The binder covered a surface made mostly of loops on a bacterial ChrR cupin-like domain-containing protein, where prolines, valines and aromatic rings formed a nonpolar patch with charged residues along its edge.

Target sequence: MTKPHKEFISLDMNEGWASPPGYPSSIQQKILASDIDEERKTGSRTRLLRFDPGAFTTAPFVHDHWEEVYLVSGDLTVGNDENGNGGEAFGAPTYACRPPAVYHGPFKSNEGCVLYEIHYYEDSVSKP

Starting minibinder, 71 residues: KFNIFMEGLDPKYRKVFRKYFREARDALVEEYGFKPRQHSWKQIEEVFEEMYRLMKEDGVPEEALKYLRGE

Predicted complex (target, then binder):
Amino acid sequence: MTKPHKEFISLDMNEGWASPPGYPSSIQQKILASDIDEERKTGSRTRLLRFDPGAFTTAPFVHDHWEEVYLVSGDLTVGNDENGNGGEAFGAPTYACRPPAVYHGPFKSNEGCVLYEIHYYEDSVSKP
Amino acid sequence: KFNIFMEGLDPKYRKVFRKYFREARDALVEEYGFKPRQHSWKQIEEVFEEMYRLMKEDGVPEEALKYLRGE
Repeated sequence: MTKPHKEFISLDMNEGWASPPGYPSSIQQKILASDIDEERKTGSRTRLLRFDPGAFTTAPFVHDHWEEVYLVSGDLTVGNDENGNGGEAFGAPTYACRPPAVYHGPFKSNEGCVLYEIHYYEDSVSKP
Repeated sequence: KFNIFMEGLDPKYRKVFRKYFREARDALVEEYGFKPRQHSWKQIEEVFEEMYRLMKEDGVPEEALKYLRGE
């Protein structure tokens, strides 16, 4: 799979949303461009991630790619408990860059939010 | 308790922690059917216990072992 060439396109914010595996229906992603291969650990993915007001996750996530996150709008709380309580709140704009194999979250949004995220693998299949 | 979010980890230990985390996680995924990307708080503890055991067994410097345990 290769990423399409897109030159300043308007996004339809009412289409193309689906919850990623492990996320509640109140948290959805819209993939903008991707050539990621999770099995081969290659490529990259650019997505929007949207939280409905009050949406939260209950446990941390971890993955084998780098992740950069920009809070485009709204609020994001990091470190809530399994009931959605507590944590540290951030407002837009906010940025995170996390290396592979590091736990992060859980996450909550009180007012709802949109995140711009870039996922990418750096490790080569040629490494031992 | 373990320093599971690894915030402030000296960059010189990043590769070794990544290696042992992946080994521990993959073993527990295989053996106990853990999901590869989302773990409960109890499962996270199990991964880090295994990670610590592997690192200690392989002679990883004590400084790194202490960091992992939040010491």

Every structure and binding effect described here was predicted by computation, not measured. Each mutant was compared with its parent, meaning the best design up to that point.

The first mutant, Q38W, replaced a binder loop glutamine that rested against the target's F61. Predicted affinity was essentially unchanged, and the starting design remained the parent. The tryptophan spread over target G22, Y23, T57 and F61 and hydrogen-bonded to the backbone of P21, so a wider footprint did not by itself bring a gain.

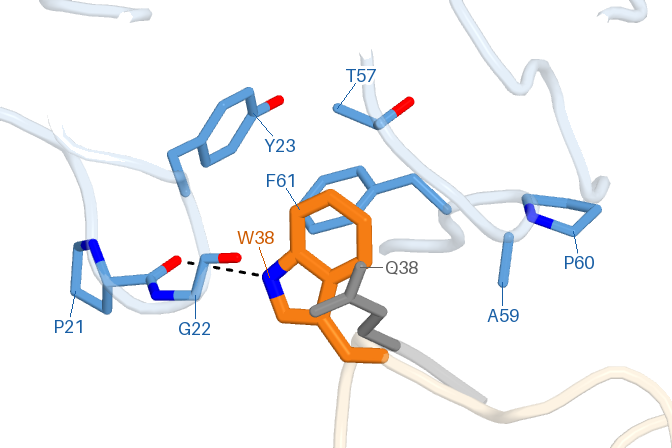
Q38W near target P21, G22, Y23 and F61, with the old side chain in gray, the new one in orange and target residues in blue. Dashes in these pictures mark polar contacts in a single prediction; a bond that most other predictions lack is treated as absent in the text.

K19Y changed a lysine in the binder's first helix that had no lasting contact with the target. This mutant was expected to be a stronger binder and became the parent. The tyrosine lay along S126, K127 and P128 at the target's C-terminal end, while binder V16 and R18 picked up target P128 and V125, respectively. A broad ring probably gave that tail a better surface to settle on than a flexible lysine, which might also have repelled target K127.

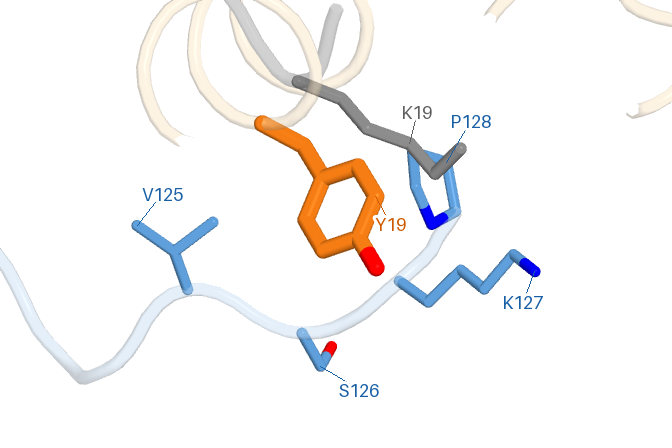
K19Y with target residues V125 to P128.

R18A/W41F combined two replacements. In the first helix, R18 had touched target P100, A101 and V125 and formed a salt bridge with E122; in the second, W41 had leaned on target P60. Predicted affinity was higher, and both were carried forward. The alanine only grazed A101 and V125, the phenylalanine kept P60, and binder F5 came against target H104. These contacts did not readily explain a gain despite the lost salt bridge, and neither replacement was tried alone.

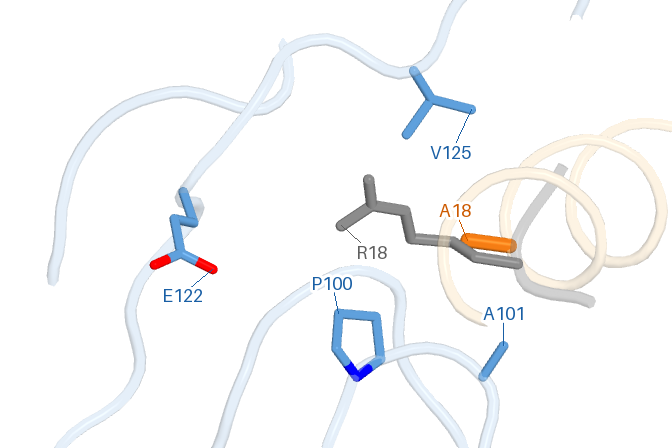
R18A with target P100, A101, E122 and V125.

Q38Y returned to the loop glutamine, which in this parent touched target A59 and F61. The mutant had lower predicted affinity and was dropped. Tyrosine kept F61 but lost A59, perhaps fitting the loop less well without the compensating contacts that tryptophan had made.

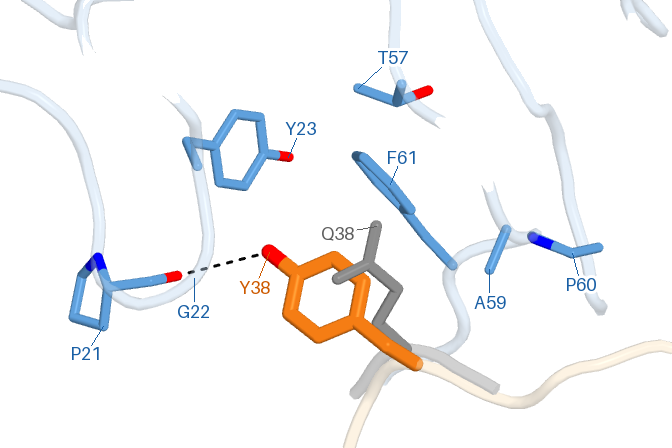
Q38Y with the target residues around A59, P60 and F61.

Next door, R37N replaced an arginine that formed a salt bridge with target E38, sat close to target R45, and shared a backbone hydrogen bond with target V62. Predicted affinity rose, making this the new parent. Asparagine kept just the backbone bond, and binder L9 gained contact with target V102. Relief of the repulsion between the two arginines may have outweighed the lost salt bridge.

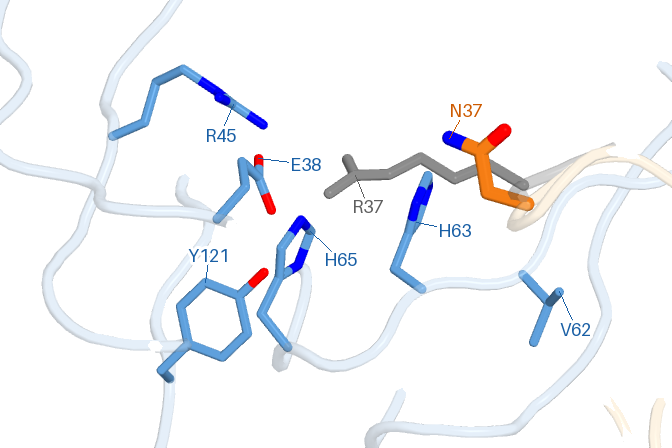
R37N with target E38, R45 and V62.

I44T altered a second-helix isoleucine that lay against target P60 and Y103. The result was expected to be a weaker binder, so isoleucine stayed. Threonine reached the same partners, but being smaller and more polar, it probably covered their rings less well.

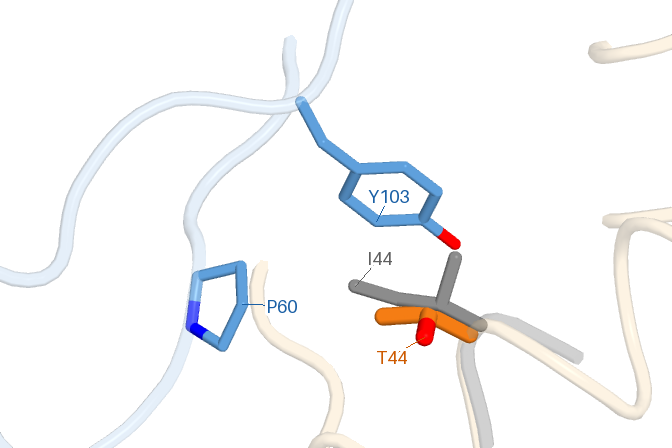
I44T beside target P60 and Y103.

H39F replaced a binder loop histidine that made a backbone hydrogen bond with target P60 and both touched and hydrogen-bonded to target Y103. Predicted affinity was far lower, and the parent was kept. The mutant could not be placed reliably on the target, leaving no new contacts to inspect. Phenylalanine's lack of hydrogen-bonding ring nitrogens was one plausible cause.

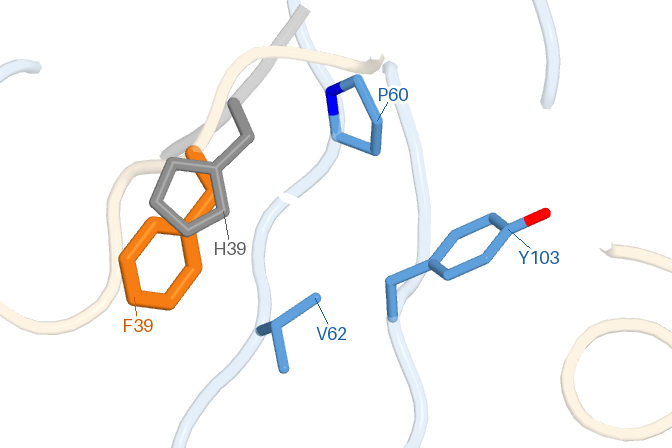
H39F with target P60, V62 and Y103.

H39Y put a hydroxyl-bearing ring in place of the same histidine beside target P60 and Y103. It too was expected to be a much weaker binder and was set aside. Its binding arrangement was uncertain, but a hydroxyl at the tip of a longer side chain presumably could not stand in for a histidine nitrogen.

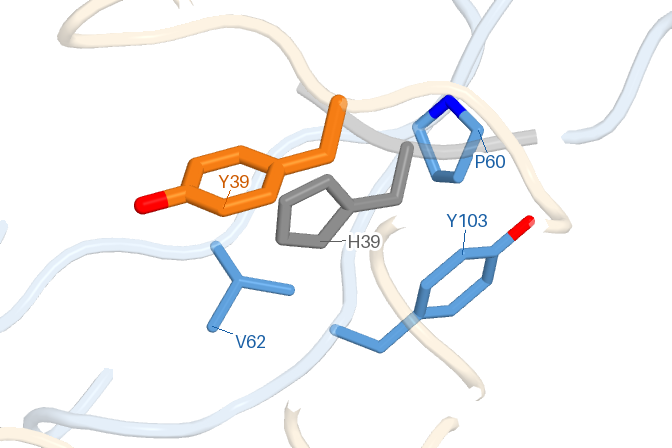
H39Y with target P60, V62 and Y103.

H39V exchanged that histidine, the partner of target Y103, for a small branched side chain. Predicted affinity again fell steeply, and histidine stayed. No dependable complex emerged, though the result suggested that excess bulk was not the whole problem at this position.

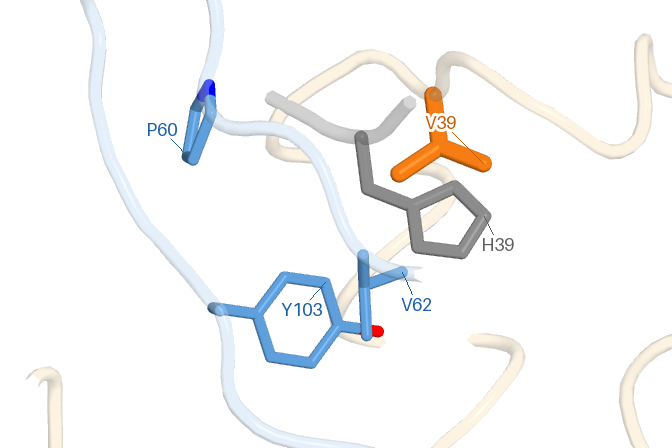
H39V with target P60, V62 and Y103.

M6G/F48Y changed a loop methionine with no persistent target contact in the parent, together with a second-helix phenylalanine that touched target Y103. Predicted affinity hardly moved, and neither replacement was kept. G6 stayed clear of the target and Y48 still met Y103. Binder I4 and F5 gained target Y103 and H104, respectively, while L9 lost V102. Both replacements may have been tolerated, or their effects may have cancelled.

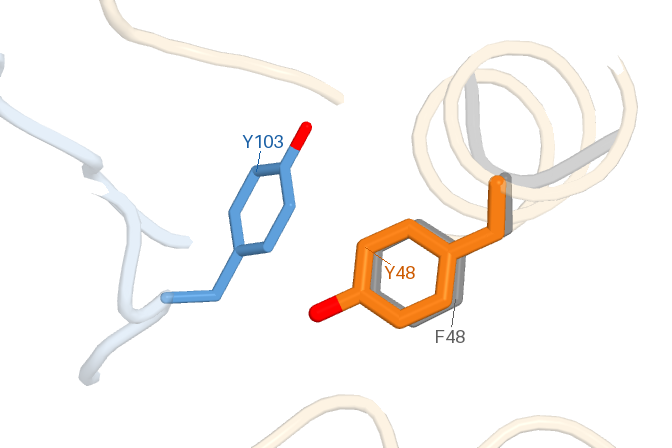
F48Y beside target Y103.

V16S replaced a first-helix valine that rested on target P128. This mutant was expected to bind far more weakly and was discarded. Serine held no stable contact, and other interactions disappeared too: binder L9 with target V102, binder R14 with target W66, and the hydrogen bond from binder R22 to the backbone of target D64. The valine may have helped seat the whole helix as well as giving the proline a nonpolar partner.

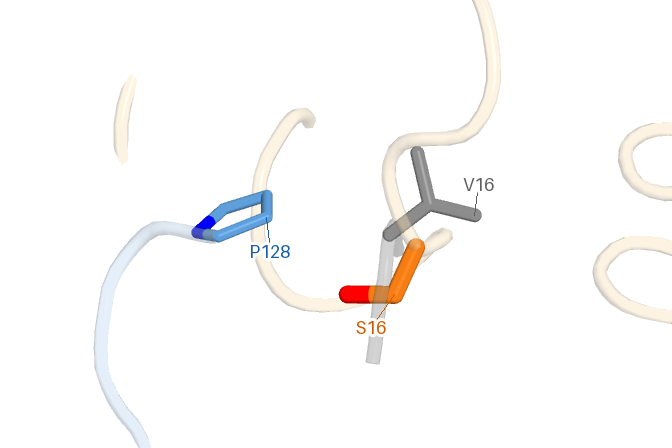
V16S beside target P128.

Q38D put a short, acidic side chain where glutamine touched target A59 and F61. Predicted affinity came out lower, so the parent stood. Like tyrosine, aspartate kept F61 and lost A59, again suggesting a poorer fit to this loop. Binder N37 gained a hydrogen bond to the backbone of target V62, but Y19 lost target V125.

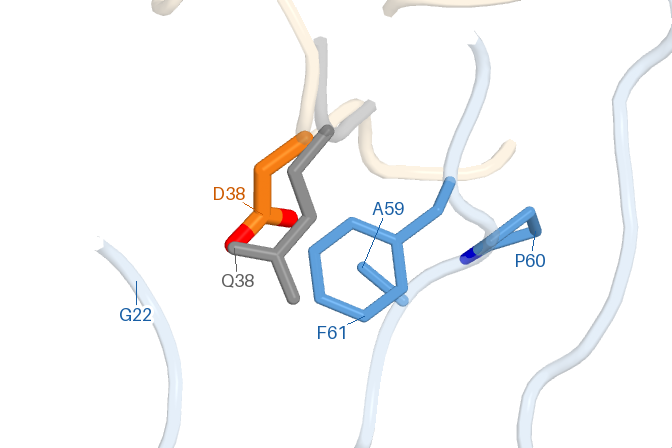
Q38D with target G22, A59, P60 and F61.

V47I enlarged a second-helix valine that only brushed target Y103. The mutant was expected to bind about as well as the parent and was not adopted. Isoleucine also just skimmed Y103, so the position was probably too peripheral for an extra carbon to matter.

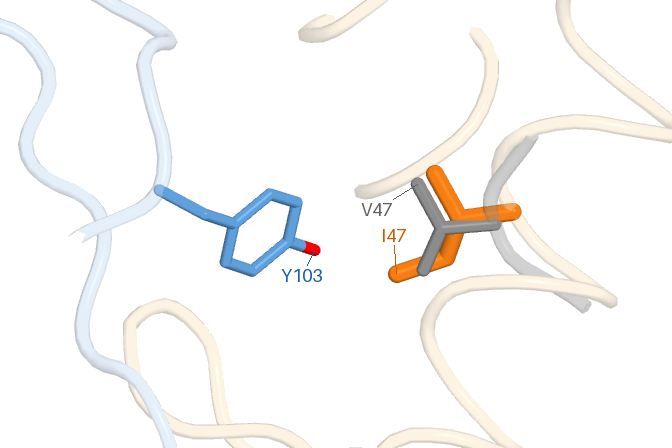
V47I near target Y103.

F5M/H39W changed two binder loop residues that contacted target Y103, with the histidine also bonded to the backbone of target P60. Predicted affinity dropped sharply, and neither replacement was retained. The modelled complex was too uncertain to interpret, and this mutant alone could not show which replacement was responsible.

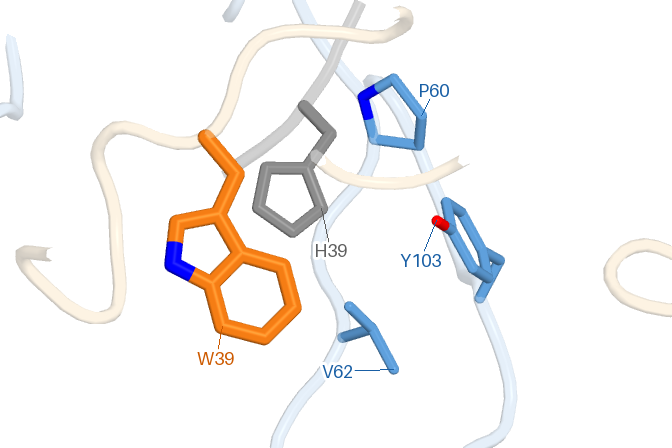
H39W from the F5M/H39W mutant, with target P60, V62 and Y103.

H39W was then made alone, replacing the histidine at target P60 and Y103 while leaving binder F5 intact. Predicted affinity was again far below that of the parent, which was kept. There was still no trustworthy placement on the target. Tryptophan was thus sufficient for a large loss, probably because it could not reproduce histidine's fit and hydrogen bond, while the effect of F5M remained unknown.

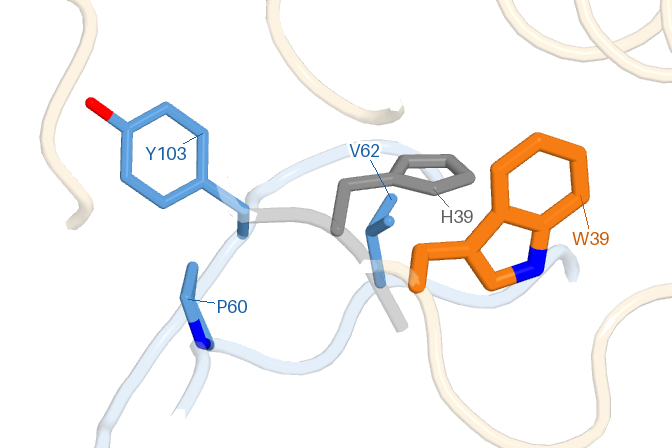
H39W with target P60, V62 and Y103.

F21H/H39N replaced a first-helix phenylalanine nestled against target V62, A101 and Y103, along with the histidine bonded to target P60 and Y103. The pair was expected to make a much weaker binder and was not carried forward. H21 kept the phenylalanine's partners and added a hydrogen bond to Y103, but N39 made only glancing contacts and lost the histidine's hydrogen bonds. Binder R22 also lost target V125 and its bond to the D64 backbone. The other H39 mutants made H39N a likely contributor, although the two effects were not separated.

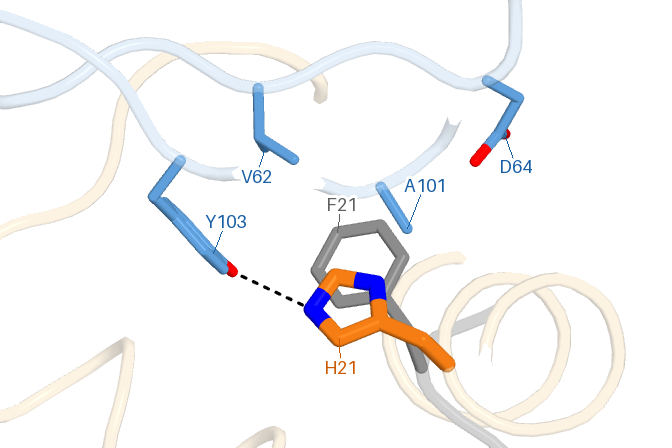
F21H with target V62, D64, A101 and Y103.

L9Y/F21Y introduced tyrosines at a loop leucine touching target V102 and at the phenylalanine touching target V62, A101 and Y103. Predicted affinity was much lower, and the parent stayed. Y9 made only faint contact with target P100 and V102, while Y21 kept the same neighbors. Looser packing at position 9 or an awkwardly buried hydroxyl at position 21 could have been responsible.

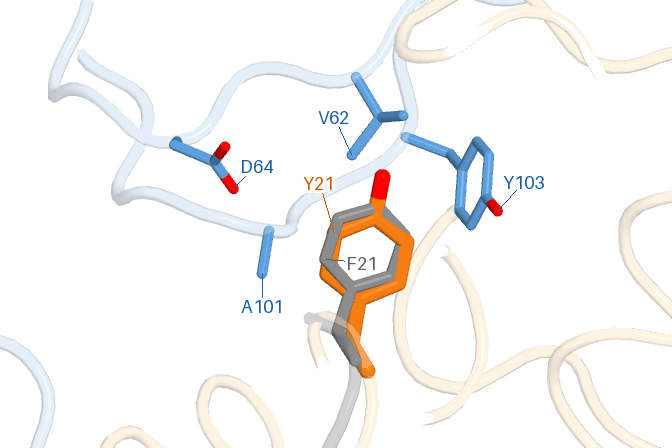
F21Y with target V62, D64, A101 and Y103.

The best design overall carried R18A/K19Y/R37N/W41F. It was expected to be a far stronger binder than the start, and its interface was modelled with confidence.

Its sequence: KFNIFMEGLDPKYRKVFAYYFREARDALVEEYGFKPNQHSFKQIEEVFEEMYRLMKEDGVPEEALKYLRGE

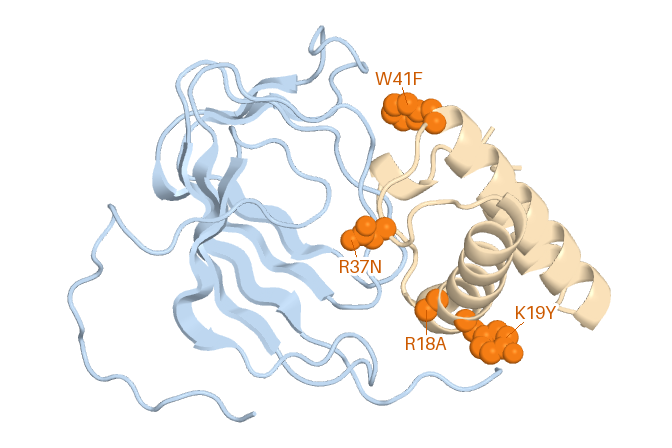
The whole final complex, with the target in pale blue, the binder in pale orange and side chains that differ from the start as orange spheres.

Taken together, the predictions favored a binder that surrounded target Y103 and P60 with nonpolar side chains and placed a histidine at position 39 to hydrogen-bond with them. Every mutant lacking that histidine fared far worse. Binder F5, F21, F41, I44 and F48 supplied the packing, with L9 on nearby target V102. The target's tail was best served by an aromatic ring at binder position 19 and a nonpolar residue at 16. In the best design, binder R22 and R25 formed salt bridges with target D64, and binder D58 with target K127, though none of these was varied.

In the binder loop, the predictions preferred neutral asparagine to arginine at 37, near target R45, and nothing tried improved on glutamine at 38. Alanine at 18 and phenylalanine at 41 were supported only as a pair. The changes to avoid were replacing H39, putting small polar residues at 16 or 44, using tyrosine or aspartate at 38, and placing tyrosines at 9 and 21 together.